A binder for this site on a CYTH domain-containing protein from Lachnospiraceae faces a mixed surface. Aliphatic and aromatic side chains, which favor burial, lie beside charged groups and exposed backbone, which need water or a polar partner. The problem is to cover the first kind without stranding the second. Every structure and every effect on binding here is a presumably reasonable computed guess, not a measurement.

The target: MGVEIERKWLVTEESLSKEQTIRKDELDYSDMEQGYLCRNPVVRIRKAKYKDGRTEFILCYKGKGLLEREEYNLPLTEEAYLVLREKIEGRLIEKRRYRLPYGKYCIEWDIFKADLKGLMYAEVEFPSGEEALAFHPPSWFSRELTGEAGYSNADLAFQ

The starting minibinder, 65 residues long: MTEYEELAEQILRSILDKPGDDPELRERALKIVEIIFEAKKLQFADNTDELDEMYDRLYEKNRRR

Co-folded model of the target and the binder:
Amino acid sequence: MGVEIERKWLVTEESLSKEQTIRKDELDYSDMEQGYLCRNPVVRIRKAKYKDGRTEFILCYKGKGLLEREEYNLPLTEEAYLVLREKIEGRLIEKRRYRLPYGKYCIEWDIFKADLKGLMYAEVEFPSGEEALAFHPPSWFSRELTGEAGYSNADLAFQ
Amino acid sequence: MTEYEELAEQILRSILDKPGDDPELRERALKIVEIIFEAKKLQFADNTDELDEMYDRLYEKNRRR
Repeated sequence: MGVEIERKWLVTEESLSKEQTIRKDELDYSDMEQGYLCRNPVVRIRKAKYKDGRTEFILCYKGKGLLEREEYNLPLTEEAYLVLREKIEGRLIEKRRYRLPYGKYCIEWDIFKADLKGLMYAEVEFPSGEEALAFHPPSWFSRELTGEAGYSNADLAFQ
Repeated sequence: MTEYEELAEQILRSILDKPGDDPELRERALKIVEIIFEAKKLQFADNTDELDEMYDRLYEKNRRR
């Protein structure tokens, strides 16, 4: 179990126009669908199909806690995923996540599909709060959304 | 088989695809099944013994494959 320190930004077509060096065809990615079995505590299931054709099915549990929070994943078979998908609450979220190297960090660039088409996020995970605070986002990141209500994947699933 | 038994079975079967018995993964899976049932207000036996028994049956069946 580890501590996840993450910052999130909106990406818009306008902000993205400032970036001319990204070559999507060279990036690793996965096509994802995910839904929530329950929101509180968070129990989420996800199907991820990777660029190389490999498919993973994962259940993620996030416990409650102010100081320490249990987080862990369970692998799912495809059959289990399909049964559980029939039990999700809220909407099924579909997105493609590109993984873009950026210095020693990795930018996770989410491009949403279906009902959320047009929405894009960028997320970066940090090994410490100090590094998170010092991070200067590239110019194609728009407004920072870290910690803002309404913008988590769970919030999107229950709108 | 009831709806909640099917859900529990599928979660437990998923972790049995890993080589060997992993006691921590088993404990996580049993806890997650209970959490899901509580959150969705589904009835399953009020004790963990039935989930442990289900796991043991699935483990034995999987080992014989």

The binder's first helix lies along the target's Ala80, Val83, Leu84 and Lys87, while its second crosses strands bearing the target's Leu59, Tyr61, Tyr72 and Leu74. Each round makes one or more swaps in the parent, the best design so far.

## Round 1: Ile15→Ala

Binder Ile15, in helix 1, rests against target Pro75. Should the binder carry Ile15→Ala, its predicted affinity will rise, and this variant becomes the parent. Alanine only grazes target Leu74. Binder Leu7 gains target Lys87, while helix 2 loses some contacts. Removing bulk may let the helices settle differently, though the contacts alone do not explain the gain.

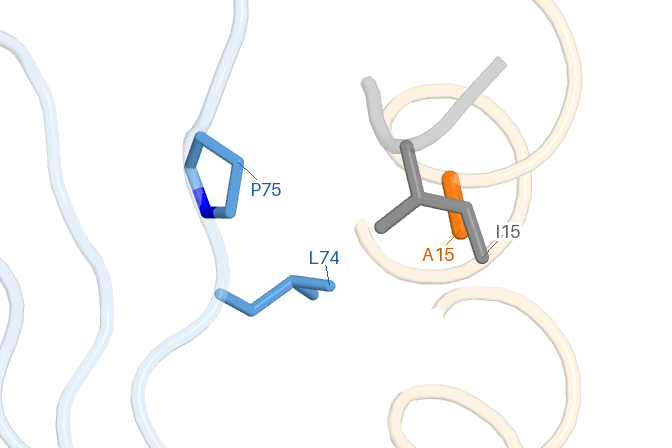
Ile15→Ala beside target Leu74 and Pro75, with the old side chain gray, the new one orange and target residues blue. Dashes in these pictures mark polar contacts in a single prediction; the discussion ignores those that don't recur across predictions.

## Round 2: Phe44→Gly

Binder Phe44 sits in a loop and has no lasting contact with the target. Against the parent, Phe44→Gly is predicted to make a far poorer binder, and it is dropped. No reliable bound arrangement emerges. The ring may support the binder's own fold, and glycine both removes it and loosens the backbone.

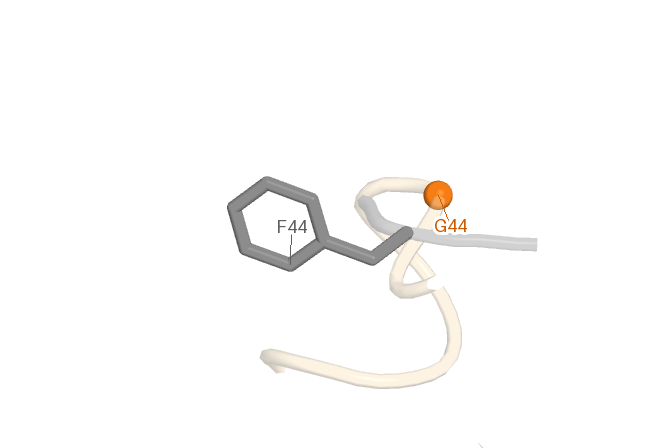
Phe44→Gly, with no target residue near enough to draw.

## Round 3: Gln10→Val, Ser14→Phe, Ile35→Phe

Binder Gln10 lies against target Ala80, Val83 and Leu84, Ser14 against target Leu76, and Ile35 against target Tyr61. Taken together, these swaps are predicted to make binding far weaker, so the parent stays. The complex cannot be modelled with confidence. Two new rings could crowd the interface, but no single swap can be blamed.

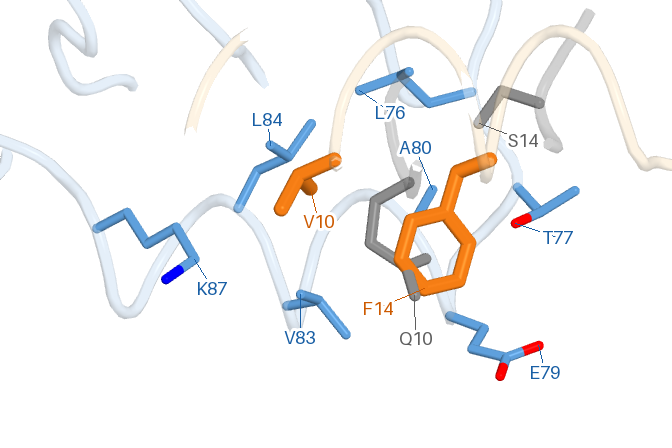
Ser14→Phe and Gln10→Val near target Leu76, Thr77, Ala80, Val83 and Leu84.

## Round 4: Leu7→Ile

Binder Leu7, in helix 1, touches target Leu84 and Lys87. Should Leu7→Ile be made, recognition of the target is expected to improve, and the swap is kept. Isoleucine has the same partners. Elsewhere, binder Lys18 reaches target Pro75, while binder Ile11 and Ile32 lose target Leu84 and Leu74, respectively. Since the two isomers differ only in branching, a better fit of shape is the likely reason.

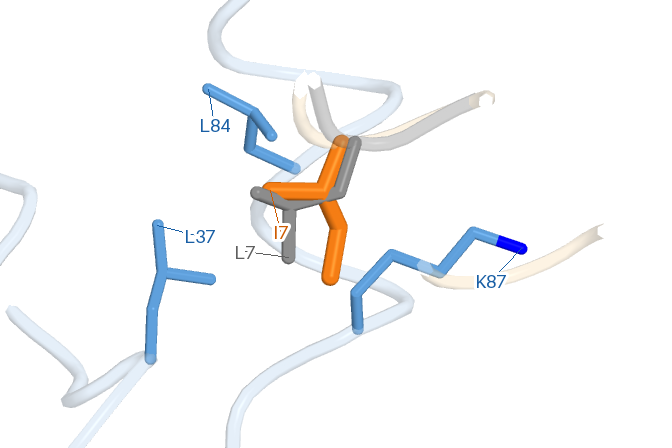
Leu7→Ile with target Leu37, Leu84 and Lys87.

## Round 5: Gln10→Ala, Lys18→Phe, Lys31→Arg

Binder Gln10 meets target Ala80, Val83 and Leu84, the loop residue Lys18 meets target Pro75, and Lys31 meets target Tyr72. With these swaps, predicted affinity rises, and all three pass into the parent.

Ala10 keeps target Val83 and Leu84, Phe18 covers target Pro75 and Leu76, and Arg31 adds a salt bridge to target Glu70. Binder Ile11 regains target Leu84, although binder Asp17 now sits near the like charge of target Glu79. Putting nonpolar side chains against nonpolar patches plausibly helps, but the credit cannot be divided.

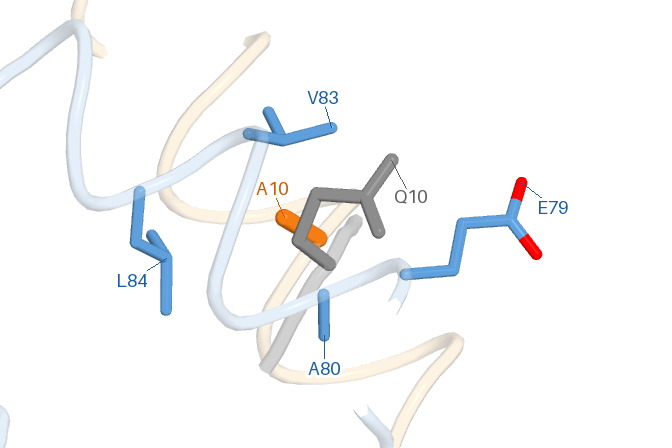
Gln10→Ala facing target Glu79, Ala80, Val83 and Leu84.

## Round 6: Ile11→Val, Ser14→Thr, Lys40→Arg

Binder Ile11 touches target Leu59 and Leu84, Ser14 hydrogen-bonds to the backbone of target Thr77, and Lys40 pairs with target Glu89. Against the parent, this set is predicted to give a poorer binder and is discarded.

Val11 no longer reaches target Leu59, and Thr14 bonds to the backbone of target Pro75 instead. Arg40 keeps the salt bridge and adds backbone bonds to target Leu37 and Lys87. These may not repay thinner nonpolar packing, as binder Ile7 also loses target Leu84.

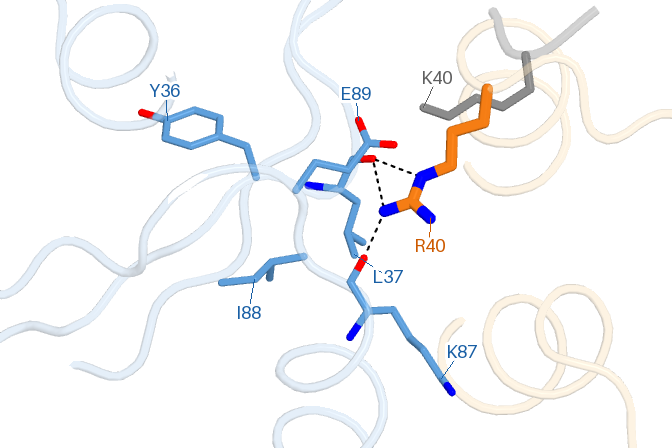
Lys40→Arg near target Leu37, Lys87 and Glu89.

## Round 7: Thr2→Ser

Binder Thr2 precedes helix 1 and does not engage the target. Taken alone, the Thr2→Ser variant is expected to bind about as tightly as the parent, which stays. Serine is likewise out of contact, so the lost methyl group probably matters little.

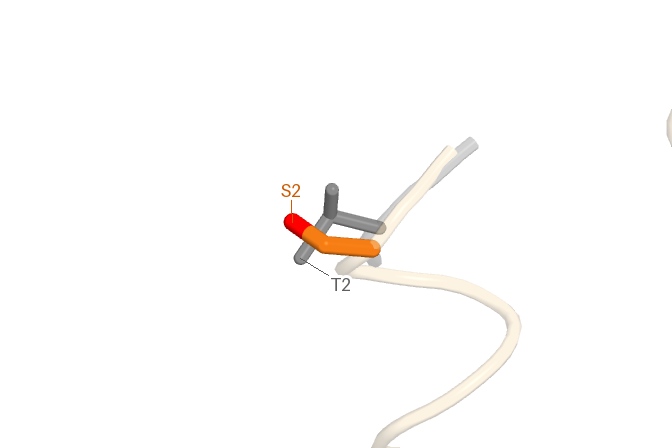
Thr2→Ser, with no target residue in drawing range.

## Round 8: Ser14→Gln, Ala29→Asp, Arg31→Gln

Binder Ser14 bonds to the backbone of target Thr77, Ala29 touches target Leu74, and Arg31 engages target Glu70 and Tyr72. Should these swaps be made, predicted recognition deteriorates sharply, and they are left behind. The binder finds no dependable placement. A carboxylate beside leucine would be costly to bury, and glutamine may be too long for position 14.

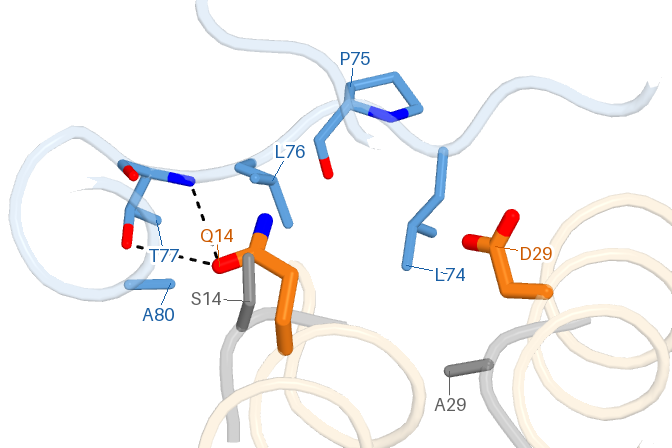
Ser14→Gln and Ala29→Asp near target Leu74, Pro75, Leu76 and Thr77.

## Round 9: Phe18→Tyr, Ile32→Leu, Leu42→Val

Binder Phe18 covers target Pro75 and Leu76, Ile32 sits among target Leu59, Tyr72 and Leu74, and Leu42 has no regular partner. Should the binder carry these swaps, its computed affinity will hold roughly steady, so the parent remains. Tyr18 adds target Thr77, Leu32 adds target Tyr61, and Val42 stays clear. Similar side chains seem to do similar work, and extra contacts need not bring a gain.

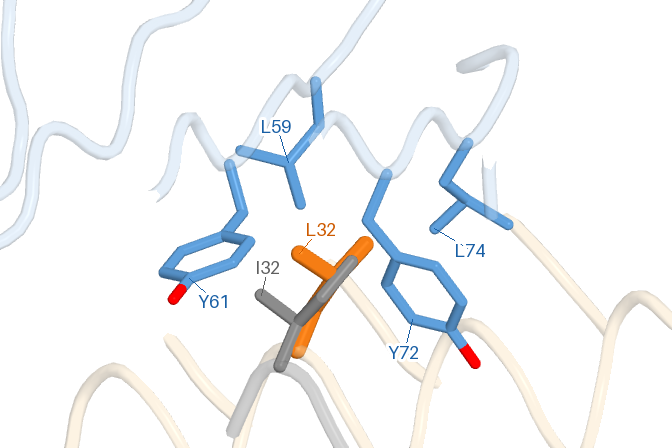
Ile32→Leu among target Leu59, Tyr61, Tyr72 and Leu74.

## Round 10: Ser14→Val, Leu25→Phe, Ile35→Thr

Binder Ser14 bonds to target Thr77, Leu25 lies on target Leu74 and Pro75, and Ile35 on target Tyr61. This combination is predicted to bind far more poorly than the parent and is set aside.

Val14 touches target Leu74 and Leu76 but has no hydroxyl to bond with. Phe25 leaves the interface, and Thr35 brings a polar group to target Pro41 and Tyr61. Any of these could contribute to the loss.

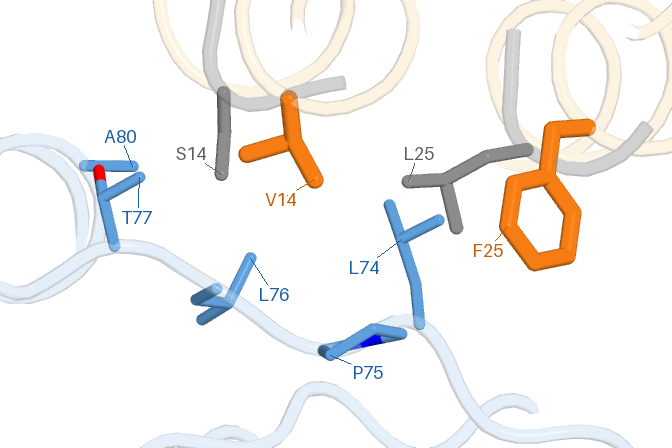
Ser14→Val and Leu25→Phe near target Leu74, Pro75, Leu76 and Thr77.

## Round 11: Glu6→Leu, Leu25→Lys, Ile35→Met

Binder Glu6 forms a salt bridge with target Lys87, Leu25 contacts target Leu74 and Pro75, and Ile35 contacts target Tyr61. The triple variant is predicted to bind less tightly than the parent, and it is not kept.

Leu6 only brushes target Val83, Lys25 hardly reaches target Tyr72, and Met35 lies on target Pro41 and Tyr61. Binder Ala29 also loses target Leu74, so uncovering that leucine is one plausible cost, alongside the missing salt bridge.

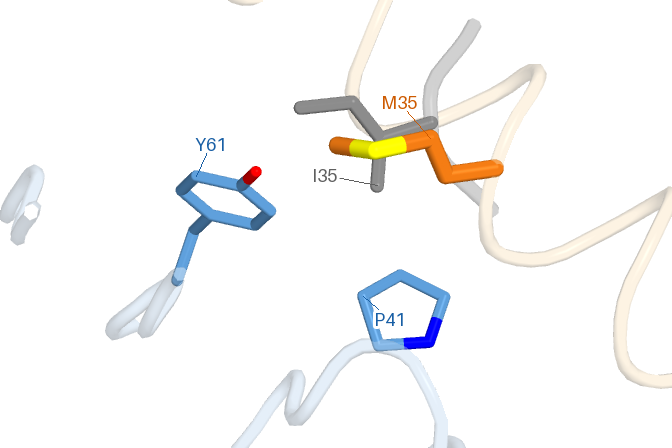
Ile35→Met beside target Pro41 and Tyr61.

## Round 12: Asn62→Tyr

Binder Asn62, in helix 3, stands clear of the target. Should Asn62→Tyr be made, recognition is expected to continue much as before, and the parent is retained. The ring finds no target partner, which probably explains the indifference.

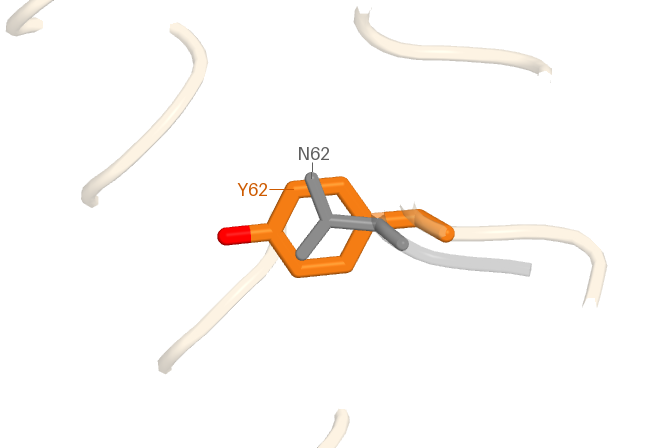
Asn62→Tyr, with no target residue close enough to show.

## Round 13: Glu3→Lys

Binder Glu3, at the start of helix 1, skims target Lys87. With Glu3→Lys, predicted affinity holds about level, so the parent stands. Lys3 bonds to the backbone of target Lys87 and pairs with target Glu89, which binder Tyr4 also reaches. Exposed polar contacts compete with water and may therefore yield little net benefit.

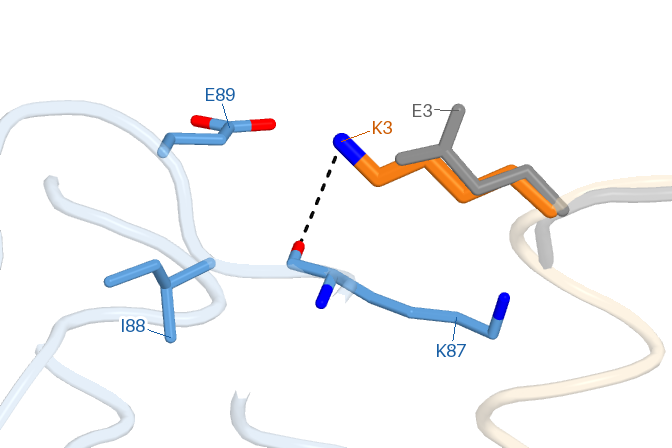
Glu3→Lys near target Lys87, Ile88 and Glu89.

## Round 14: Glu3→Asp, Glu6→Leu, Arg31→Lys

Binder Glu3 lightly touches target Lys87, Glu6 pairs with that lysine, and Arg31 engages target Glu70 and Tyr72. Against the parent, these swaps are predicted to leave binding essentially unchanged, and none is adopted.

Asp3 takes over the salt bridge that Leu6 cannot make, while Lys31 keeps target Tyr72 but loses Glu70. Neither original ion pair seems indispensable. Glu6→Leu is tolerated here, which points toward positions 25 and 35 in round 11, unless Asp3 is compensating.

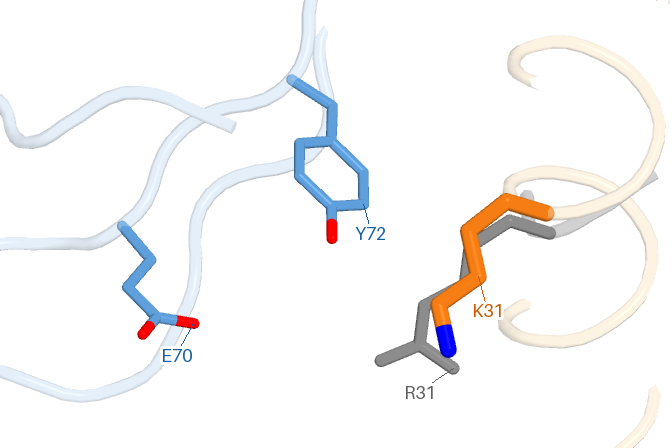
Arg31→Lys beside target Glu70 and Tyr72.

## Round 15: Ser14→Glu, Ile32→Leu, Ala39→Tyr

Binder Ser14 bonds to target Thr77, Ile32 contacts target Leu59, Tyr72 and Leu74, and Ala39 just reaches target Cys38, Asn40 and Pro41. Taken together, the swaps are expected to weaken binding greatly, and the parent stays. No trustworthy complex is obtained. Since Leu32 is tolerated in round 9, suspicion falls on the charge and length of Glu14 or the bulk of Tyr39.

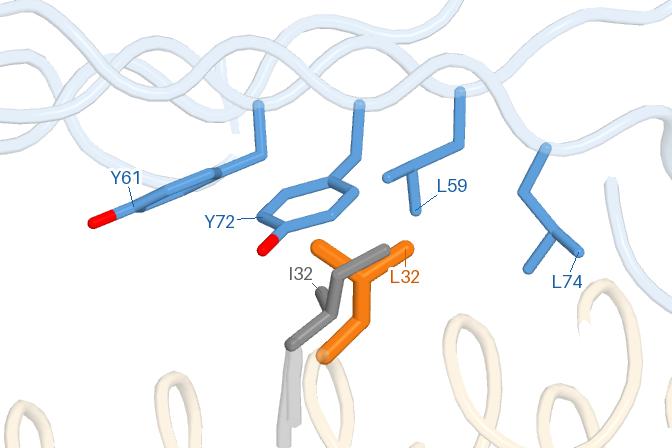
Ile32→Leu with target Leu59, Tyr61, Tyr72 and Leu74.

## Round 16: Tyr4→Ala, Asp17→Glu, Asp46→Pro

Binder Tyr4 and the loop residue Asp46 have no stable target partners, while Asp17 lies near the negative charge of target Glu79. Should these swaps be made, modelled recognition improves, and the variant becomes the parent.

Glu17 rests against target Thr77, while Ala4 and Pro46 remain out of contact. Binder Ala10 gains target Ala80 and Ser14 gains target Leu76, as helix 2 loosens around target Asn73 to Pro75. Relief of repulsion is a doubtful explanation alone, since that close approach also vanishes in rounds 7 and 12 without benefit. Alanine may instead favor the helix, or proline stiffen the loop.

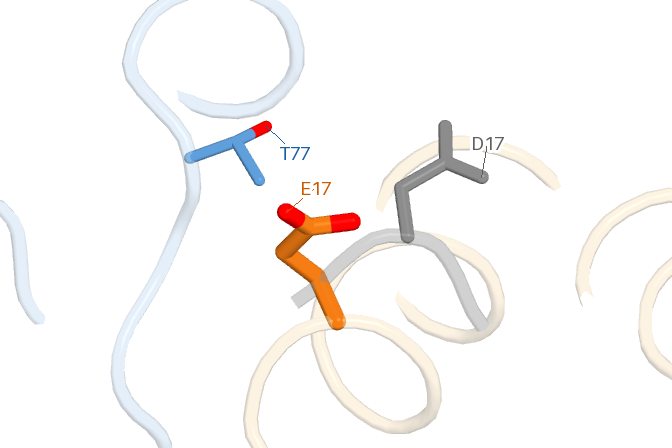
Asp17→Glu beside target Thr77.

## Round 17: Pro19→Tyr, Leu30→Ile, Asp49→Glu

Binder Pro19 in a loop, Leu30 in helix 2 and Asp49 in helix 3 all lack persistent target contacts. Should the binder carry these swaps, its predicted affinity will stay about the same, and the parent is kept. Tyr19 bonds to the backbone of target Asn73 and covers target Leu74 and Pro75, while the other two remain uninvolved. Losing proline's rigidity may offset the added contact.

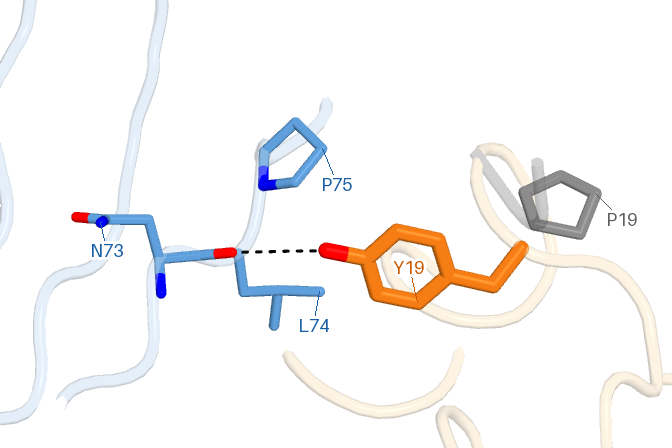
Pro19→Tyr near target Asn73, Leu74 and Pro75.

## The resulting design and what the target wants

The best design overall comes from round 16 and carries Tyr4→Ala, Leu7→Ile, Gln10→Ala, Ile15→Ala, Asp17→Glu, Lys18→Phe, Lys31→Arg and Asp46→Pro. It is predicted to bind far better than the start, with a confidently modelled interface.

Its sequence: MTEAEEIAEAILRSALEFPGDDPELRERALRIVEIIFEAKKLQFAPNTDELDEMYDRLYEKNRRR

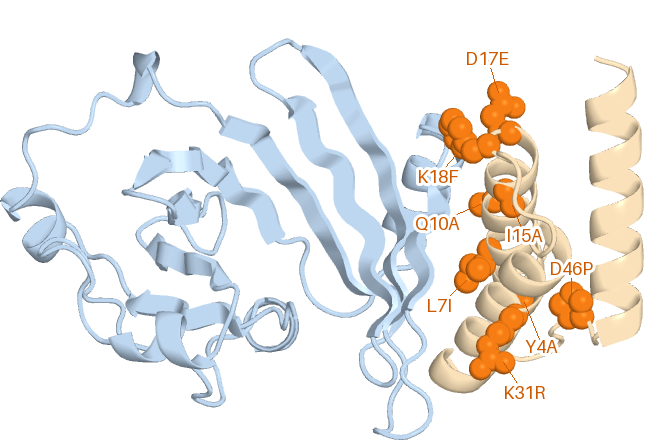
The final complex, with the target pale blue, the binder pale orange and side chains that differ from the start as orange spheres.

The predictions favor a closely fitted nonpolar center. In helix 1, binder Ile7, Ala10 and Ile11 share target Leu84, and an aromatic ring at binder position 18 covers target Pro75 and Leu76. In helix 2, isoleucine or leucine at 32 meets target Leu59, Tyr72 and Leu74. Binder Ile35 meets target Pro41 and Tyr61, Ile36 meets target Val43, and little Ala39 meets target Cys38. Only the preferences for isoleucine at 7 and alanine at 15 rest on improvements from single swaps.

Polar groups are favored in specific places. Binder Ser14 bonds to the backbone of target Thr77, and every variant replacing it fares worse, though always in company with other swaps. Binder Lys40 pairs with target Glu89 and bonds to nearby backbone, while an acid at binder position 6 or 3 suits target Lys87.

The predictions argue against glycine in place of binder Phe44. Less certainly, they discourage bulk at binder positions 14 and 39, charge beside target Leu74, and replacing binder Ile11, Leu25 or Ile35. They favor refining the fit of the nonpolar center over adding contacts at its rim.